Substitutions in a nanobody designed against methanesulfonate monooxygenase ferredoxin

The starting design was a 116-residue nanobody (VHH) that rested its three CDR loops on a patch of strands and loops of the methanesulfonate monooxygenase ferredoxin subunit from Pseudomonadota. All structures and changes in binding reported here were computed, not measured.

Target sequence: MNADDPTWSKLCSLAELKEDALHPMEIDGIPVLVVNGRDKRLVIPRSCPHMANSLAEGAFDGHVLTCTKHLWQWSIDEGGEPVGMAEAPLLCYETLESNGELFCRAATELKYEHEDDDA

Starting design: QVQLVESGGGLVQPGGRLRLSCAASGFTGPNILIQWYRQSPGTERELVAAILLALGLTDYGDSVKGRFTISRDNAKTTVYLEMNSLKPEDTATYYCSAQDGVKSYWGRGTQVTVSS

Structure prediction before any mutation:
Amino acid sequence: MNADDPTWSKLCSLAELKEDALHPMEIDGIPVLVVNGRDKRLVIPRSCPHMANSLAEGAFDGHVLTCTKHLWQWSIDEGGEPVGMAEAPLLCYETLESNGELFCRAATELKYEHEDDDA
Amino acid sequence: QVQLVESGGGLVQPGGRLRLSCAASGFTGPNILIQWYRQSPGTERELVAAILLALGLTDYGDSVKGRFTISRDNAKTTVYLEMNSLKPEDTATYYCSAQDGVKSYWGRGTQVTVSS
Repeated sequence: MNADDPTWSKLCSLAELKEDALHPMEIDGIPVLVVNGRDKRLVIPRSCPHMANSLAEGAFDGHVLTCTKHLWQWSIDEGGEPVGMAEAPLLCYETLESNGELFCRAATELKYEHEDDDA
Repeated sequence: QVQLVESGGGLVQPGGRLRLSCAASGFTGPNILIQWYRQSPGTERELVAAILLALGLTDYGDSVKGRFTISRDNAKTTVYLEMNSLKPEDTATYYCSAQDGVKSYWGRGTQVTVSS
């Protein structure tokens, strides 16, 4: 795996990430959310898959992310798979971890179907 | 072992009210989501209301918003569904469901019938 590939952008140092926490960040002007779970971390769009709401304000226990508007839930350990009422998985950006750094590849912003009106 | 027991269903006239209870025990995770679903014969199961047990955050299906209220007791062992301004279209079997991480649990259901 080659972090020198120019399509990778450095997102942050892994040491900056708090355990079991959500970290809003940007990749080349694209808003993203780093979900730093107990056993797995994902980089996702900030938008909820269901409706216009920010997952940056979500409830997170280190394993399950809950959107506070309609209480859709995703298992972070399972890569953003829906649980409970949720009917769509989280979209995830491609990531690479190298030398204590987190890199992300985001050629275009990942968007959910409902976001046509928001874009 | 998670156990969910619904009660409080019955026959009521249009415009009436009922309170459903879901006695819930055996959870191990901190992020328990309790949900009420309903289903009439020949239809798909419909979300009625949900509560994130630890934080008390709630949500409602569009057809019941403003008429139904989900709540929990202080010990977080019982979840209630207060149903007001009941209509014939609210007639269904009401199921309590729990999401404990990736594991889903369902009660046996309680019947609510709204008829004159």

Numbering is sequential along each chain and follows no antibody scheme. In CDR1, P30 and N31 met target D61, L33 lay against target L71, Q73 and M85, and Q35 touched target M85. Framework L47 and CDR2 A50 also bordered that methionine. Further along CDR2, L52 met target T66, L57 met target T68, and D59 met target H70 and L71. In CDR3, Q99 and V102 covered target V83, and Q99 hydrogen-bonded to the backbone of target G84. This design was the first template, the running best on which each trial was made.

Trial 1 made L33->G in CDR1, removing the side chain that lay against target L71, Q73 and M85. The substitution was predicted to weaken the interaction greatly, and the template was kept. The variant could not be placed on the target with confidence. Glycine probably left a gap in the middle of the interface and may also have made the loop more flexible.

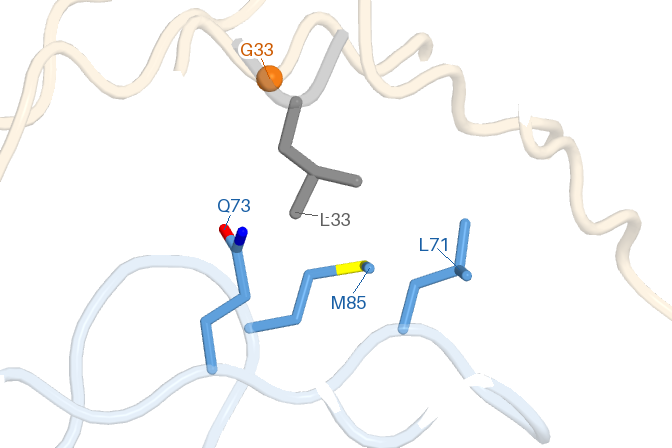
L33->G beside target L71, Q73 and M85, with the old side chain in gray, the new residue in orange and target residues in blue. The close-ups each come from a single predicted structure, whose polar contacts are dashed; the text counts only contacts that most of the models share.

Trial 2 made N31->Y in CDR1, where asparagine touched and hydrogen-bonded to target D61. The variant's modelled grip was tighter than before, and it became the template. Y31 gave up that hydrogen bond but spread across target A59, F60 and D61, while its backbone bonded to target Q73. Broader coverage of this target loop by the aromatic ring probably contributed to the gain.

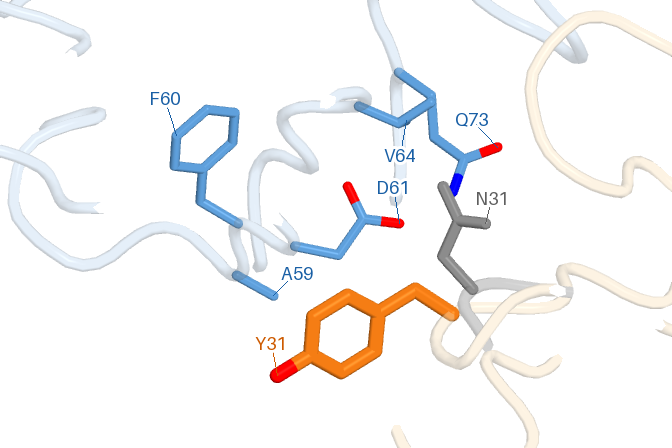
N31->Y with target A59, F60, D61, V64 and Q73.

Trial 3 made D59->G in CDR2, where aspartate sat against target H70. This form of the binder was predicted to hold the target less tightly and was set aside. G59 only grazed target L71. The loss of contact with the histidine, a plausible polar partner for a carboxylate, was the likely cost.

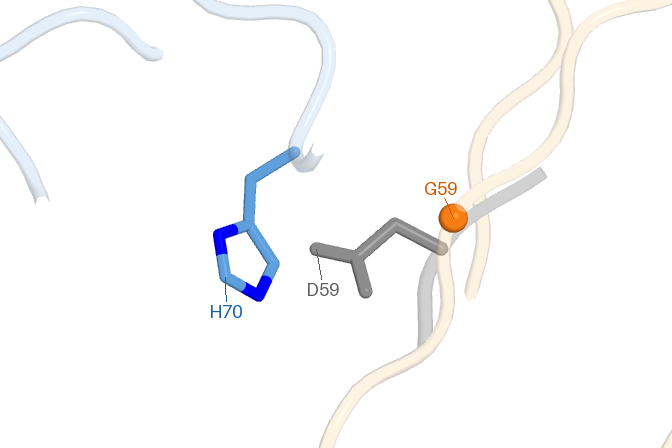
D59->G beside target H70.

Trial 4 made L57->I in CDR2, where leucine rested on target T68. In the prediction the mutant looked about equal to the template, which was retained. I57 touched both T68 and L71 of the target. The isomers share size and hydrophobicity, so moving the branch point apparently mattered little.

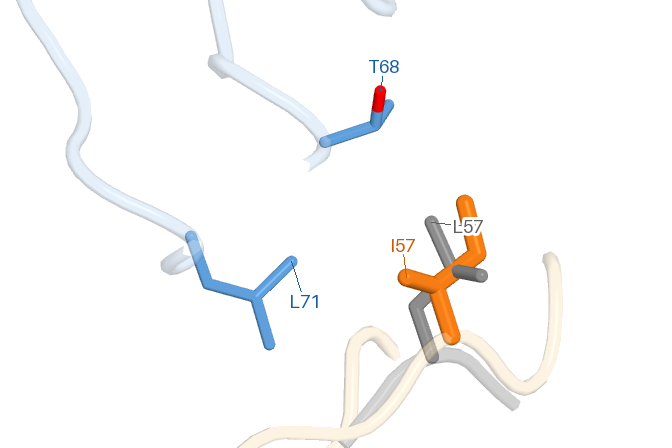
L57->I with target T68 and L71.

Trial 5 made I51->P in CDR2, at a residue in only marginal contact with target L71. The substitution sharply weakened the computed interaction and was discarded. No reliable binding arrangement emerged. With so little direct contact to lose, the likelier cause was structural: proline restricts the backbone and lacks an amide hydrogen, which could have distorted the start of CDR2.

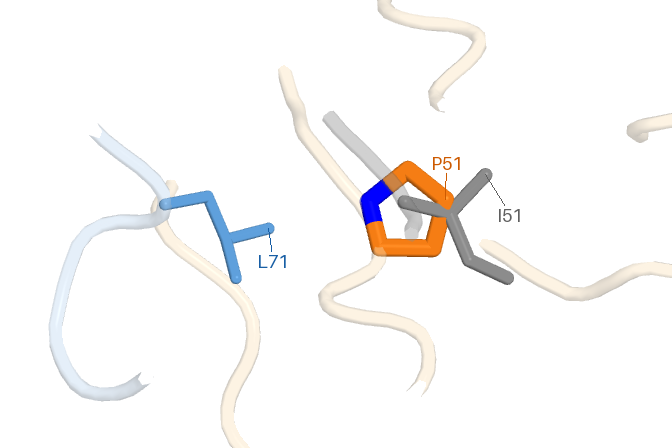
I51->P laid onto the earlier design's pose, beside target L71.

Trial 6 made I51->G, replacing the same isoleucine at the fringe of target L71. The variant's predicted grip was about as tight as before, and the template stood. G51 still brushed target L71, although binder P30 lost contact with target D61, and binder L33 and A50 with target M85. The isoleucine side chain thus seemed dispensable, which supported a backbone explanation for the proline result.

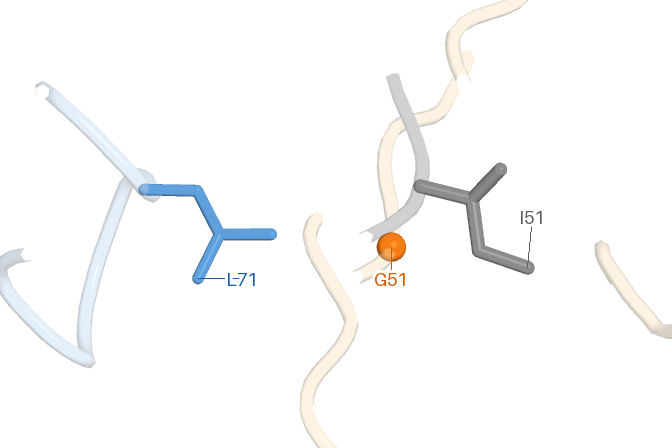
I51->G beside target L71.

Trial 7 made G101->Y in CDR3, where glycine scarcely reached target V64 and V83. This form was modelled as gripping less tightly and was not adopted. Y101 lay against target H63 and V64 and hydrogen-bonded to target D77. These added contacts did not explain the decline.

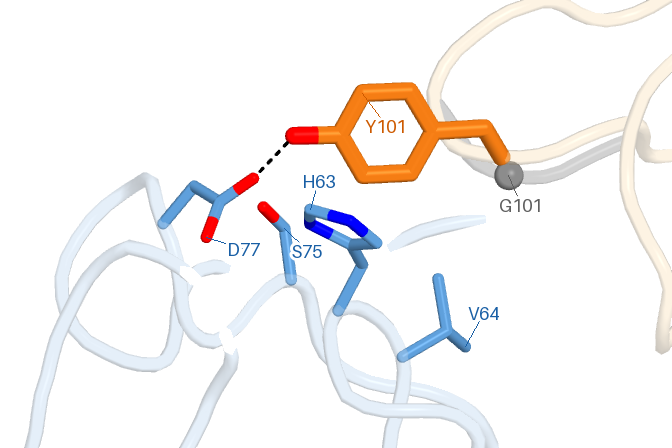
G101->Y with target H63, V64, S75 and D77.

Trial 8 made L33->R, replacing the CDR1 leucine that contacted target L71, Q73 and M85. The mutant looked like a large step backward in predicted binding and was dropped. R33 kept those neighbors and formed hydrogen bonds to target Q73 and the backbone of target L71. However, binder Q35 lost target M85, and binder Q99 lost both its contact with target V83 and its bond to target G84. The long, charged side chain probably crowded a largely nonpolar site and disturbed the contacts around it.

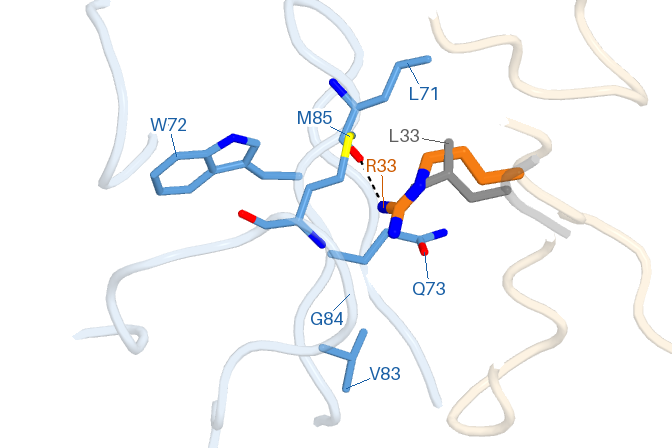
L33->R with target L71, W72, Q73, V83, G84 and M85.

Trial 9 made P30->K in CDR1, where proline leaned on target D61. The substitution was predicted to strengthen the interaction, and it joined N31->Y in the template. K30 touched the same aspartate, so the contacts alone did not account for the gain. Attraction between the positive lysine and the negative carboxylate was a plausible cause, as was release of proline's backbone constraint.

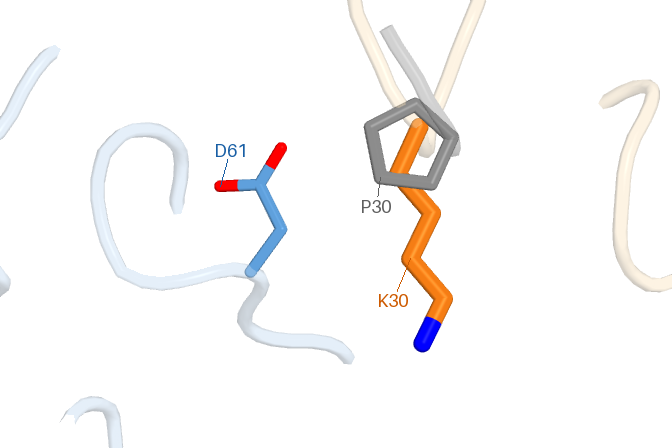
P30->K beside target D61.

Trial 10 made L33->V, shortening the CDR1 side chain that met target L71, Q73 and M85. The variant's computed hold on the target was firmer than before, and the substitution was carried forward. V33 kept target L71 and Q73 but no longer reached M85, while binder L52 lost target T66 and binder L57 lost a contact with target L71. These losses offered no direct explanation. Given the glycine and arginine results, the site seemed to suit a compact hydrophobic residue, and beta-branched valine may also have steadied the backbone.

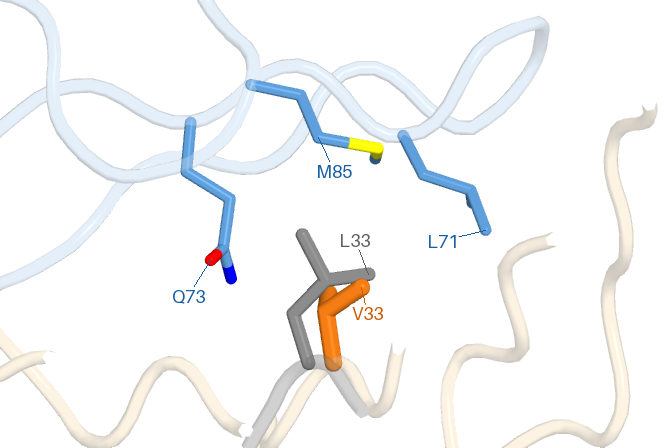
L33->V with target L71, Q73 and M85.

Trial 11 made L57->N, putting a polar amide in place of the CDR2 leucine on target T68. This form was expected to grip about as tightly, so the template was unchanged. N57 hydrogen-bonded to the backbone of target T68, and binder L52 regained target T66. These gains may simply have offset the lost leucine packing.

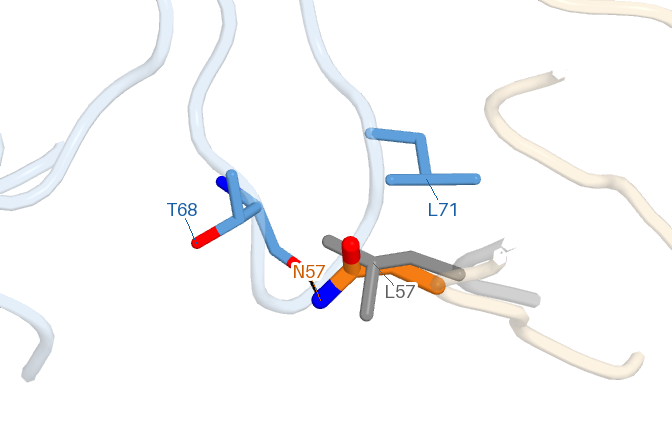
L57->N with target T68 and L71.

Trial 12 repeated G101->Y on the template that now carried K30 and V33, where the CDR3 glycine still only skimmed target V64 and V83. The mutant looked neither better nor worse in predicted binding and was not kept. Y101 touched target H63, and the backbone of binder K30 gained a hydrogen bond to target D61, but binder Q99 lost its bond to target G84. The changes may have balanced out, and the contrast with trial 7 suggested that the effect of this tyrosine depended on the surrounding sequence.

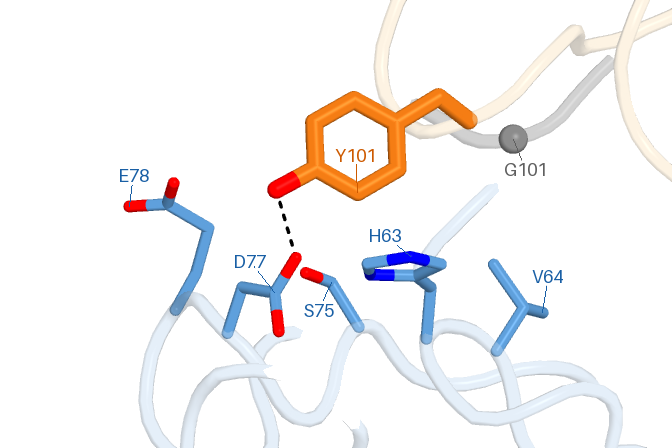
G101->Y with target H63, V64, S75, D77 and E78.

Trial 13 made L57->T, again replacing the CDR2 leucine next to target T68. The substitution left the predicted interaction essentially unchanged, and leucine stayed. T57 contacted target L71 instead of T68, apparently an even exchange.

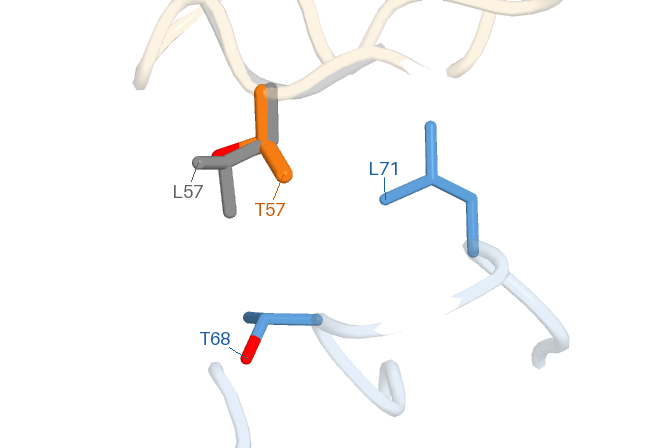
L57->T with target T68 and L71.

Trial 14 made Y31->H in CDR1, where tyrosine covered target A59, F60 and D61 and bonded through its backbone to target Q73. The variant's modelled grip was neither clearly tighter nor looser, and the template kept tyrosine. H31 preserved those contacts and added a backbone hydrogen bond to target D61. A flat ring along this loop therefore seemed to matter more than the tyrosine hydroxyl.

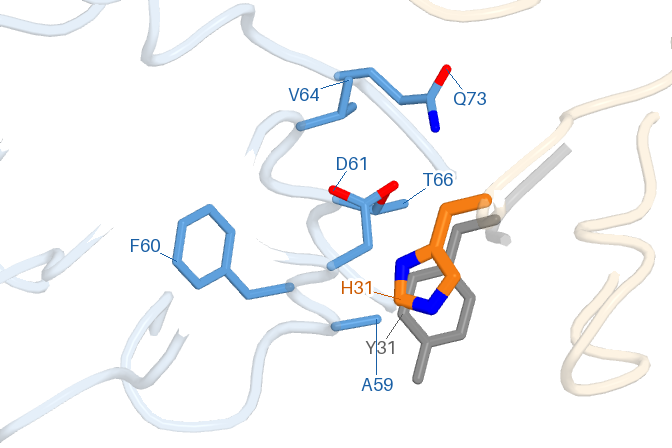
Y31->H with target A59, F60, D61, V64, T66 and Q73.

Trial 15 made Q35->V in CDR1, where glutamine bordered target M85. This form was predicted to hold the target about as firmly and was not carried forward. V35 also lay against the methionine, suggesting that the position supplied nonpolar contact and did not need the amide.

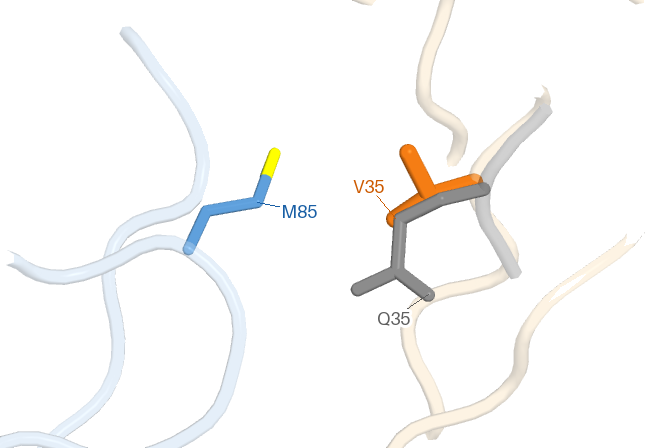
Q35->V beside target M85.

Trial 16 made L57->F, exchanging the CDR2 leucine on target T68 for an aromatic residue. In computed binding the mutant looked level with the template, which was retained. F57 stayed on target T68, and binder L52 recovered its contact with target T66. The position appeared to have room for a larger side chain without benefiting from it.

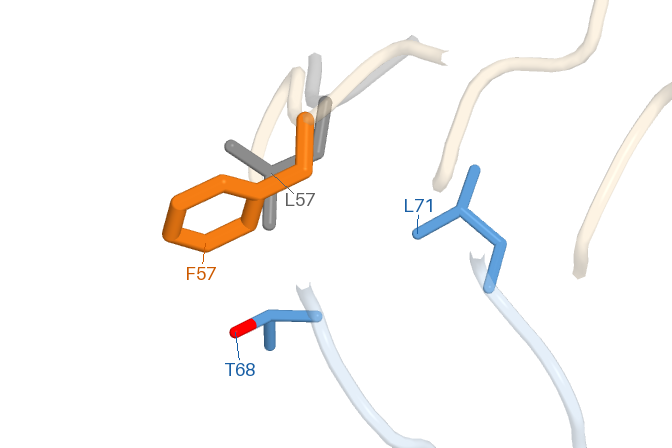
L57->F with target T68 and L71.

The best design overall was the template established in trial 10, carrying P30->K, N31->Y and L33->V, all in CDR1. Its predicted binding was far better than that of the starting design, and its interface was modelled with confidence.

Final design: QVQLVESGGGLVQPGGRLRLSCAASGFTGKYIVIQWYRQSPGTERELVAAILLALGLTDYGDSVKGRFTISRDNAKTTVYLEMNSLKPEDTATYYCSAQDGVKSYWGRGTQVTVSS

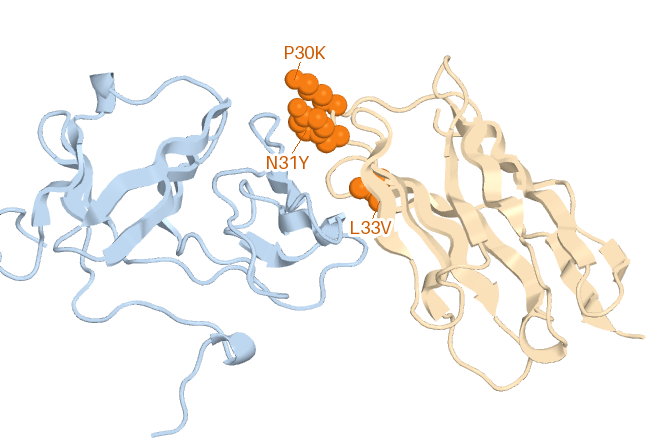
The whole final complex, with the target in pale blue, the binder in pale orange and the side chains that differ from the start as orange spheres.

Taken together, the predictions favored a binder whose CDR1 fitted the target's A59 to D61 loop and the neighboring strand residues L71 and Q73. They favored lysine at binder position 30 beside the acidic target D61, a ring such as tyrosine or histidine at 31, and a compact hydrophobic side chain at 33, where valine outdid leucine. Aspartate at binder position 59, against target H70, was preferred to glycine. Binder Q35, L47 and A50 around target M85, and binder Q99 and V102 over the target's V83 and G84 segment, completed the modelled interface, although of these only position 35 was varied, and it accepted valine.

The predictions argued most strongly against glycine or arginine at binder position 33 and proline at 51, where glycine was tolerated. Tyrosine at 101 was neutral at best, and position 57 accepted aliphatic, polar and aromatic residues without gain. Added hydrogen bonds did not by themselves improve predicted binding to this target, which appeared to depend more on side chains of suitable size and character in CDR1.